The surface we are looking at is a stretch of beta strands and their adjoining loops on an RNA-binding S4 domain-containing protein from Sphingosinicellaceae. The strands offer mostly hydrophobic side chains, while the loops add several arginines and aspartates. Our binder, a nanobody, lies across both.

Here is the target: MRLDKFLWFARLAPSRSQAQDLCESRRLRIDGRVVDRASALVRAGSVLSWPRGDEIIVVRVEGLPERRGPYVEARGFYTDLTPGRQAVTMAAQHDPLPEGLALA

And here is the starting nanobody: EVQLVESGGGLVQPGGSLTLSCAASGSTISSYLMAWYRQAPGKKRELVAGILSSGYAYYMDSVKGRFTISRDNAKNSVYLQMNSLRAEDTAVYYCAAQVVRRGELVDYWGQGTLVTVSS

A model of the two together, with the target as the first chain:
Amino acid sequence: MRLDKFLWFARLAPSRSQAQDLCESRRLRIDGRVVDRASALVRAGSVLSWPRGDEIIVVRVEGLPERRGPYVEARGFYTDLTPGRQAVTMAAQHDPLPEGLALA
Amino acid sequence: EVQLVESGGGLVQPGGSLTLSCAASGSTISSYLMAWYRQAPGKKRELVAGILSSGYAYYMDSVKGRFTISRDNAKNSVYLQMNSLRAEDTAVYYCAAQVVRRGELVDYWGQGTLVTVSS
């Protein structure tokens, strides 16, 4: 699946155009490799990383969405591994509202 | 600036084990994302495992369940325990330290240590 399409469908970018700009900014890595093209391919099991402020955000791709669905669906396609954040496995109570994992 | 030196590579039989070490100097690694990469002959360098500054570890599918990454910030070092080794694990293994500088990810690399898995 194209990286820009994944970022847009998984709600890691607010628009397809912004997803493309982020991919081409050289701020993103797939499996530790810097990408500079929006057409770079991602798969289930891919590890994405990028800077946000002073921290490195790391996510694992869990699946490939077929559409830009609601946030609760979208966040099911990745796992947030970012430092200081626990995987949201605490009690499986209520799904939290989407947090600011979006690029930029 | 951080400098990284890998050690512990060698020749091992299939099913064997090795522990790789990565000693850092010039800077503390406590705030760095540390990772192991490997490069087999004729192939692109690939991520093997990473360990966040929090100590949370993640693995590529090809090594999950067989390899364990760990860090010891007091010794300024990172380790890769490799178990159940296979011929396809043969590669030069590189330690990497990753940090944000001016909003960008920056890498520091070691020189690599060779692991050969051969019957």

Every structure and every effect on binding comes from computation, with none measured in the laboratory. Residues are numbered sequentially along each chain, without an antibody numbering scheme.

At the start, the binder's CDR3 meets target R29 and the stretch from W50 to I56. CDR2 covers target V47, V58 and L81 to P83, and the framework rests against the target loop from D31 to R33. Each mutant carries one substitution in the binder and is compared with the current lead, the best design so far.

## Mutant 1: V100M

We begin in CDR3, replacing V100 with methionine, and the mutant is predicted to bind far more weakly than the starting design. The valine nestles against target P51, D54 and E55. With methionine, the binder cannot be placed reliably, so we have no new contacts to read. One possibility is that this site depends on valine's compact, branched shape, which a long, flexible chain does not reproduce.

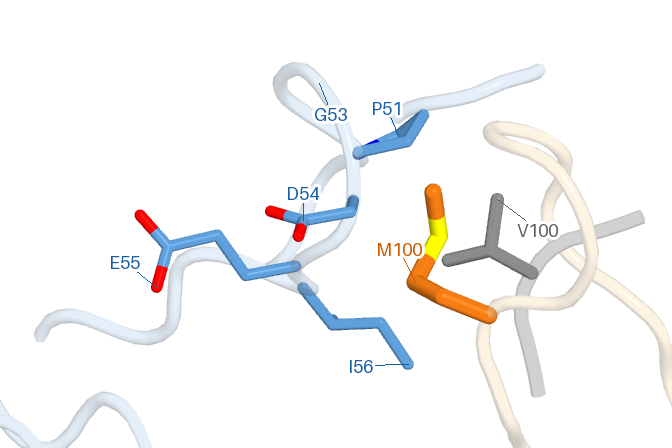
V100M beside target P51, D54 and E55, with the old side chain in gray, the new one in orange and target residues in blue. Dashes in these pictures mark polar contacts in a single prediction; some don't hold up in repeat predictions, and the text doesn't count them.

## Mutant 2: L105G

Further along CDR3, L105G comes out far behind in the prediction. The leucine lies against target R29, W50, P51 and I56, and its backbone forms a hydrogen bond to R29. The glycine mutant yields no dependable model of the complex. Glycine removes the whole hydrophobic side chain and makes the backbone more flexible, and either change could be costly here.

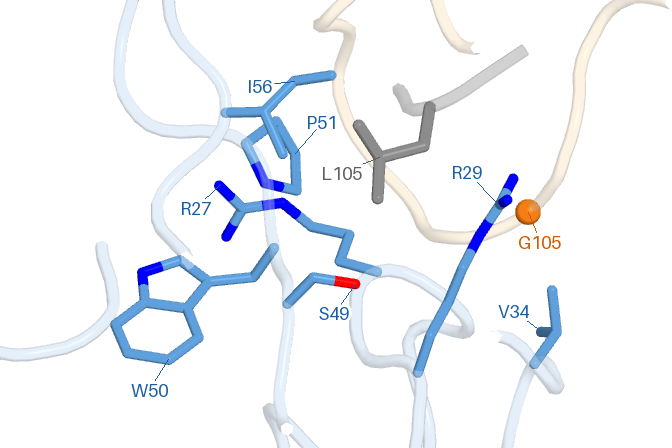
L105G, superimposed on the earlier design's pose, with target R29, W50, P51 and I56.

## Mutant 3: Y58F

Now to CDR2, where Y58F removes a hydroxyl group and is predicted to bind more weakly. The binder's tyrosine rests on a hydrophobic patch formed by target V47, V58 and L81. Phenylalanine keeps V47 and L81 but loses V58, while elsewhere binder E104 picks up a contact with target R27. The hydroxyl may help seat the ring, although no hydrogen bond is seen for it.

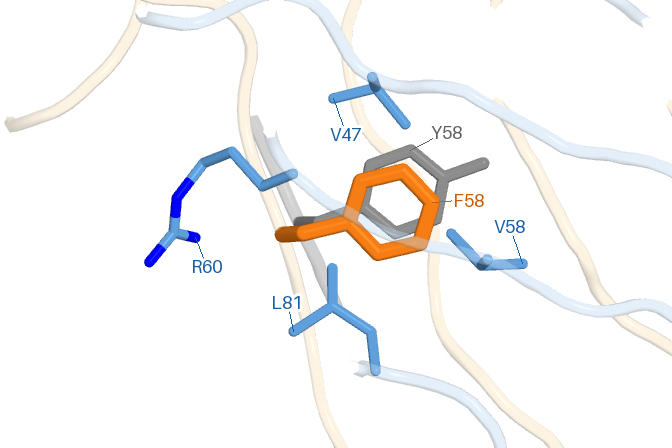
Y58F among target V47, V58, R60 and L81.

## Mutant 4: D107Y

With tyrosine in place of D107 in CDR3, the nanobody is predicted to bind much more weakly. The aspartate forms a salt bridge with target R29, and the mutant's position on the target is uncertain. Tyrosine is bulky and neutral, so the likely cost is the loss of a negative partner for that arginine.

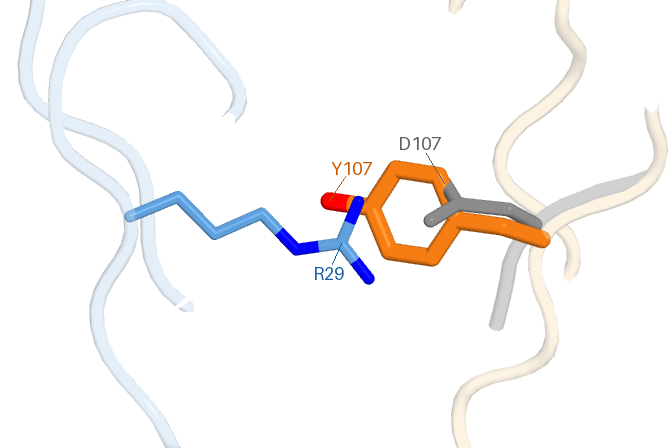
D107Y next to target R29, with the mutant overlaid on the earlier design's pose.

## Mutant 5: V100Y

Back at binder position 100, the prediction puts V100Y far behind the current lead. Valine's contacts with target P51, D54 and E55 give way to an arrangement too uncertain to interpret. As with methionine, we can suspect a mismatch of shape, since a large aromatic ring needs much more room beside this target turn.

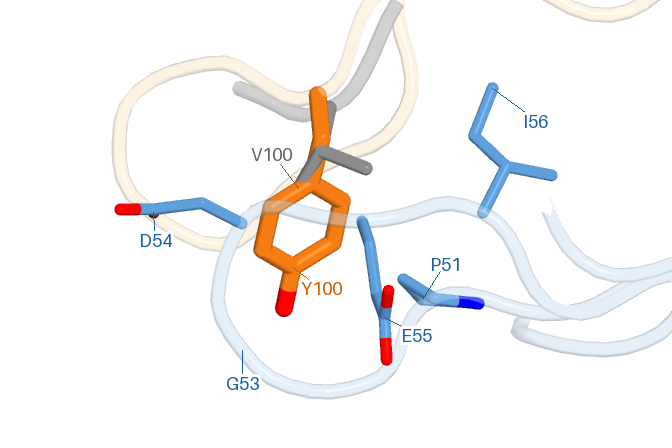
V100Y, placed on the earlier design's pose, beside target P51 and G53 to I56.

## Mutant 6: Q98M

The substitution Q98M, near the start of CDR3, is predicted to make binding far weaker. Glutamine only grazes target R29 and I56, and the methionine mutant has no trustworthy placement. Such light contacts do not explain so large a loss. We can say only that a long hydrophobic chain does not help merely by being near an isoleucine.

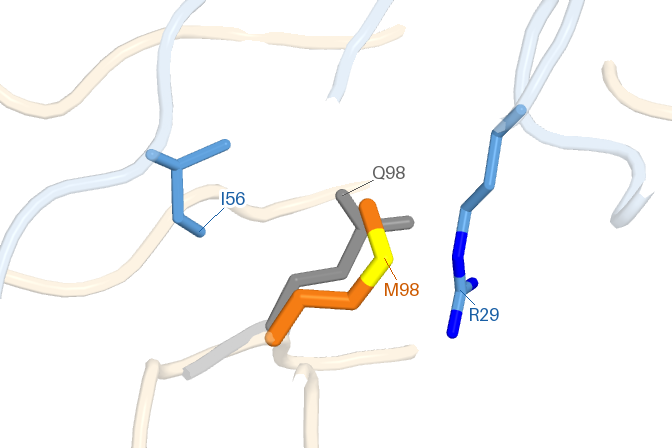
Q98M with target R29 and I56.

## Mutant 7: Y58W

Enlarging the binder's Y58 to tryptophan gives a mutant that comes out far behind in the prediction. Tyrosine spans target V47, V58 and L81, whereas the tryptophan model does not settle convincingly on the target. Being aromatic is apparently not enough, and the fused rings may be the wrong size or shape for this patch.

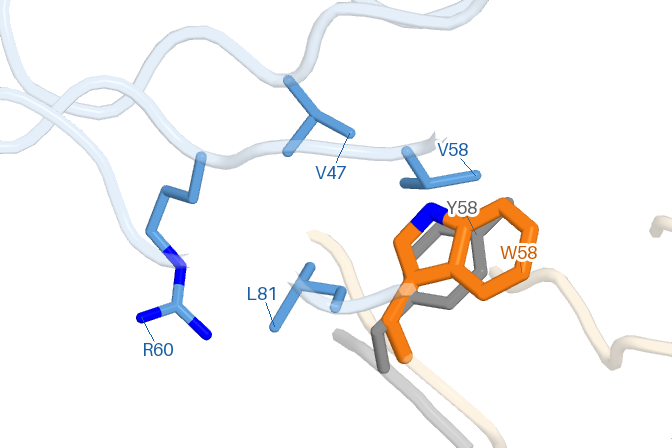
Y58W near target V47, V58, R60 and L81.

## Mutant 8: L105F

Phenylalanine in place of binder L105 leaves predicted binding about the same. The ring keeps leucine's contacts with target R29, W50, P51 and I56 and also reaches S49. The backbone hydrogen bond to R29 disappears, while binder D61 gains a salt bridge with target R43. These changes may offset one another, and the site seems to accept either large hydrophobic side chain. The current lead keeps its leucine.

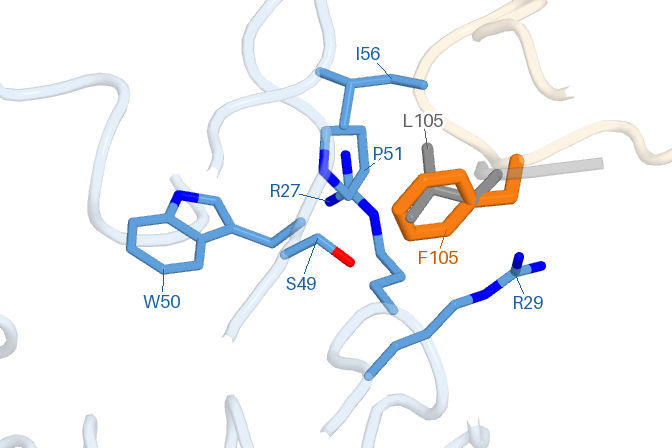
L105F alongside target R29, S49, W50, P51 and I56.

## Mutant 9: S54F

In CDR2, the S54F mutant is predicted to bind far more weakly. The binder's small serine sits against target P83, and once it becomes phenylalanine there is no reliable picture of the complex. A reasonable inference is that the two loops approach too closely to admit a bulky ring.

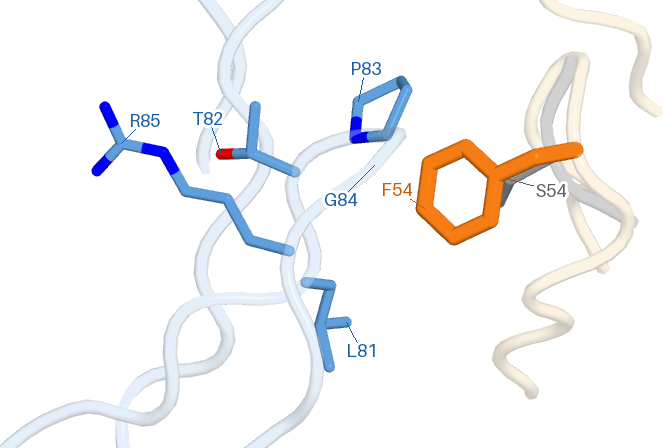
S54F, overlaid on the earlier design's pose, beside the target stretch from L81 to R85.

## Mutant 10: V100P

Next comes proline at binder position 100, and V100P falls far behind in the prediction. We cannot tell whether the contacts with target P51, D54 and E55 survive, because the mutant's placement is doubtful. Proline is close to valine in size, so bulk is an unlikely explanation. Its ring restricts the backbone and removes an amide hydrogen, which may distort CDR3.

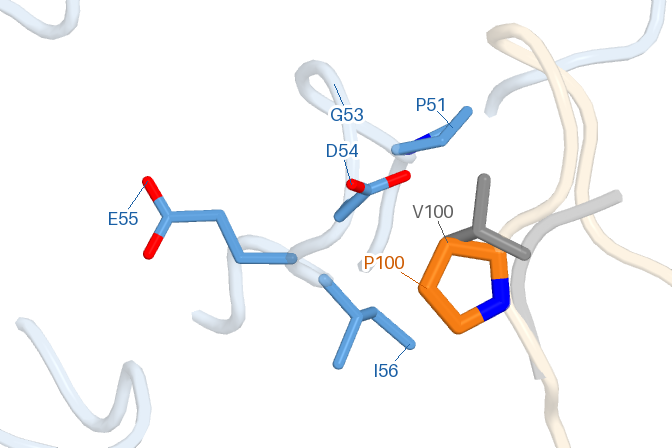
V100P with target P51, D54, E55 and I56.

## Mutant 11: Y56S

Trading the CDR2 residue Y56 for serine gives a mutant predicted to bind far more tightly. The tyrosine leans on target L81, which serine only brushes, and binder K44 also loses its contact with target R33. The contacts alone therefore do not explain the gain. Perhaps the large ring keeps the rest of CDR2 from settling well, a reminder that touching the target need not mean helping. Y56S is carried forward, and this mutant becomes the current lead.

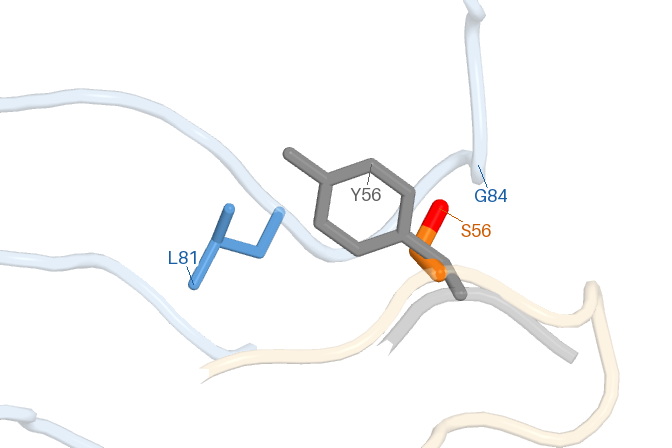
Y56S near target L81 and G84.

## Mutant 12: Y58R

On the Y56S background, Y58R comes out far behind in the prediction. The current lead's tyrosine still covers target V47, V58 and L81, but the arginine mutant cannot be positioned with any assurance. Arginine would bring a positive charge to a hydrophobic patch with target R60 nearby, which is probably a poor chemical match.

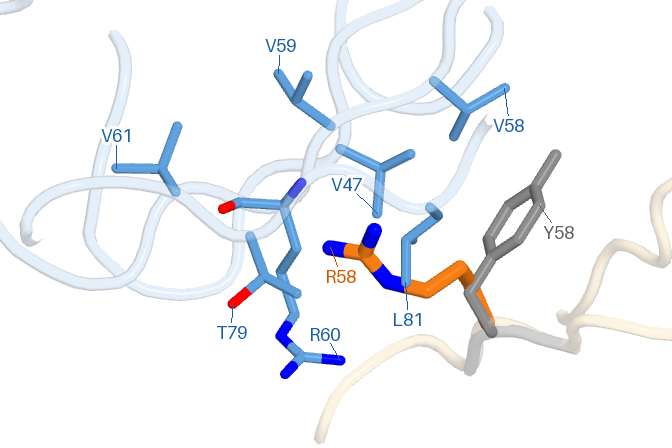
Y58R, superimposed on the earlier design's pose, with target V47, V58, R60 and L81.

## Mutant 13: V100L

Leucine at binder position 100 adds a single carbon, and V100L is predicted to bind much more weakly. It retains valine's contacts with target P51, D54 and E55 and adds I56, so no lost contact accounts for the result. Taken with methionine, tyrosine and proline, this suggests that the position needs valine's particular shape, short and branched right next to the backbone.

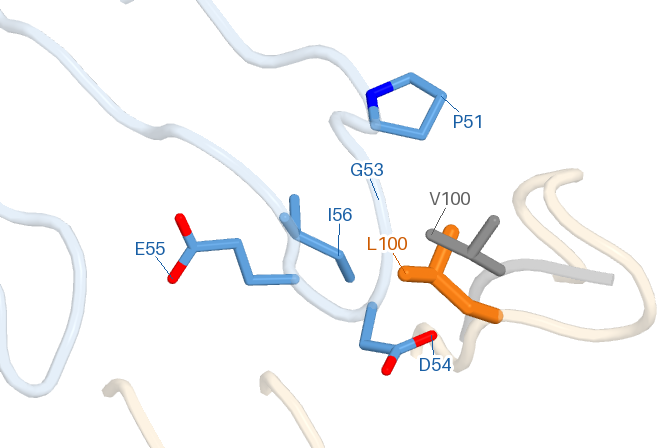
V100L beside target P51, D54, E55 and I56.

## Mutant 14: S54G

Removing the side chain of binder S54 with a glycine substitution makes no appreciable difference to the prediction. In the current lead, serine makes only glancing contact with target P83, and glycine does likewise. Set beside the earlier phenylalanine result, this suggests that being small matters more here than having a hydroxyl. Serine stays.

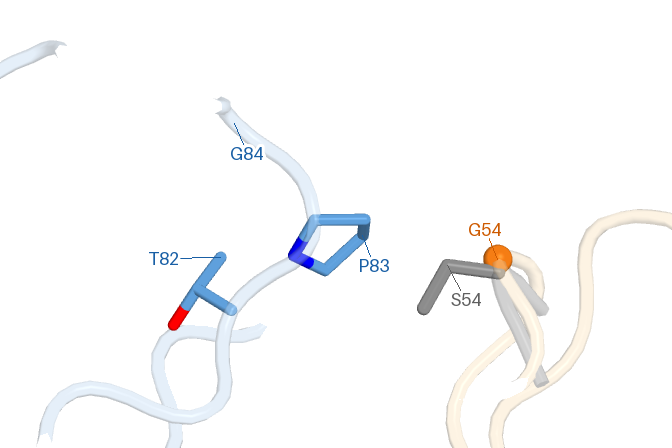
S54G next to target T82, P83 and G84.

## Mutant 15: Y58F

We return to Y58F, now with serine at binder position 56, and it comes out behind in the prediction. This time phenylalanine preserves the contacts with target V47, V58 and L81, and binder K44 regains target R33. Losing V58 therefore cannot be the general explanation for this substitution. The hydroxyl appears useful in both backgrounds, for a reason the contacts do not reveal.

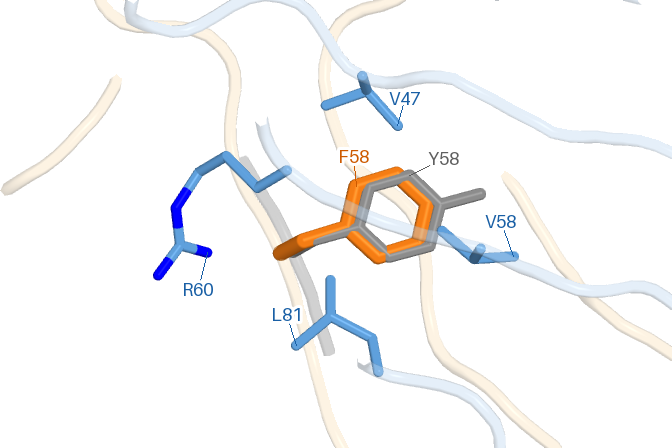
Y58F with target V47, V58, R60 and L81 around it.

## Mutant 16: L105E

When glutamate replaces binder L105, predicted binding is far weaker. The current lead's leucine sits against target R29, P51 and I56, while the glutamate mutant gives no credible arrangement. A nearby arginine might seem inviting for an acid, but proline and isoleucine offer a charge no partner. With glycine also unfavorable and phenylalanine tolerated, hydrophobic bulk looks like the requirement.

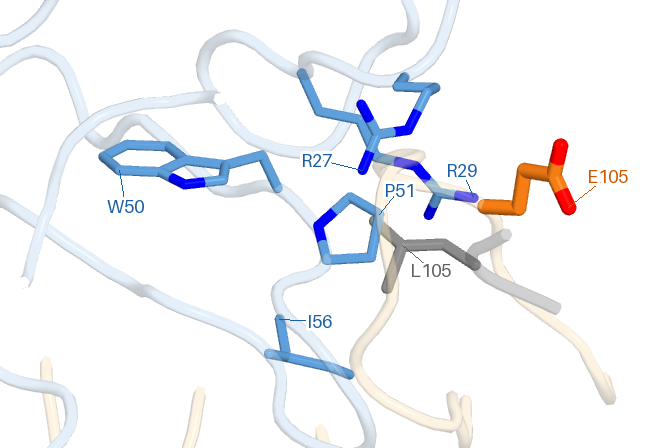
L105E, placed on the earlier design's pose, among target R27, R29, P51 and I56.

## Mutant 17: Q98S

Shortening binder Q98 to serine leaves the mutant about level with the current lead in the prediction. Like glutamine, serine only skims target R29 and I56, and elsewhere binder S56 comes to rest against target P83. Glutamine's length thus seems dispensable, though shortening alone brings no clear benefit. The substitution is not carried forward.

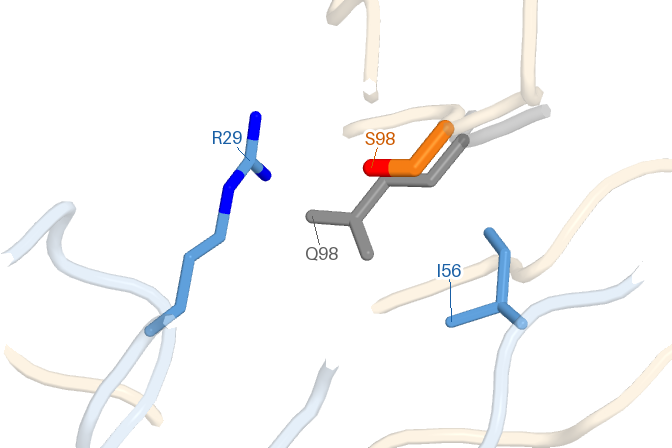
Q98S beside target R29 and I56.

## Mutant 18: Q98T

Threonine at the same binder position, Q98T, comes out ahead in the prediction. Where glutamine hardly reaches target R29 and I56, threonine makes a definite contact with I56. The backbone hydrogen bond from binder L105 to target R29 also returns. Threonine is serine with an added methyl group, and that branch may fill space beside I56 or steady CDR3 in a way that unbranched serine and methionine cannot. The current lead now carries both Y56S and Q98T.

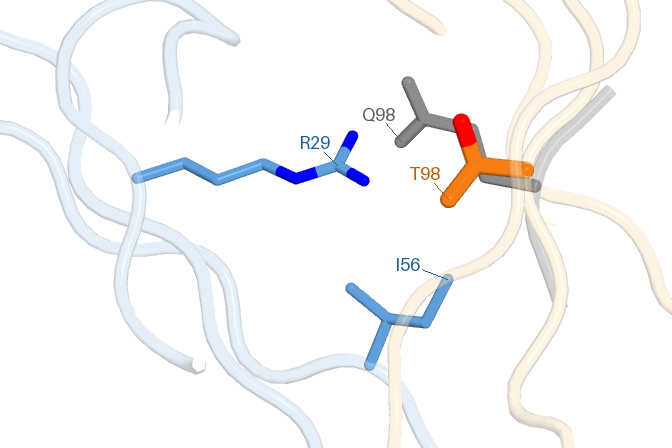
Q98T alongside target R29 and I56.

## Mutant 19: Y58N

With asparagine replacing binder Y58, the mutant is predicted to bind far more weakly than the current lead. Asparagine retains target L81 but loses V47 and V58, and a contact gained between binder L52 and target P83 does not make up the difference. A short polar side chain probably cannot cover this hydrophobic patch as tyrosine does, and the current lead is unchanged.

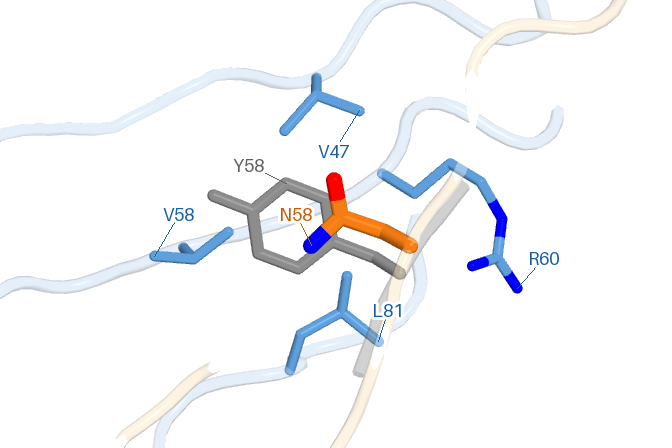
Y58N near target V47, V58, R60 and L81.

## The overall picture

The best design of the series carries Y56S and Q98T. It is predicted to bind far more tightly than the starting nanobody, and its interface is modelled with confidence.

Here is its sequence: EVQLVESGGGLVQPGGSLTLSCAASGSTISSYLMAWYRQAPGKKRELVAGILSSGSAYYMDSVKGRFTISRDNAKNSVYLQMNSLRAEDTAVYYCAATVVRRGELVDYWGQGTLVTVSS

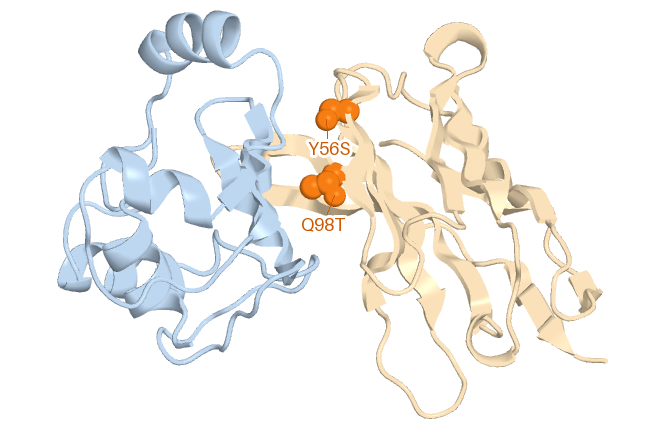
The whole final complex, with the target in pale blue, the binder in pale orange and the side chains introduced by Y56S and Q98T as orange spheres.

So what does this target want from a binder? In CDR2, the predictions favor tyrosine at position 58, lying across target V47, V58 and L81. Phenylalanine falls short there, and tryptophan, arginine and asparagine fall much further. Nearby, they favor small side chains facing the target's L81 to P83 loop: serine at binder position 56, and serine or glycine at 54.

In CDR3, the predictions favor short, branched residues, with threonine at 98 against target I56 and valine at 100 against target P51 and D54. Binder position 105 does best with leucine or phenylalanine over target W50, P51 and I56, and aspartate at 107 supplies the salt bridge to target R29. Framework residues Y37, K44, R45, L47 and M60 cover the target's D31 to R33 loop, and binder L33 also meets target I56, but no mutant tests their preferences.

The predictions argue against bulky rings at binder positions 54 and 56, against stripping or charging the side chain at 105, and against giving up the acid at 107. At positions 58 and 100 they disfavor even close chemical relatives, so the choices they support there are specifically tyrosine and valine.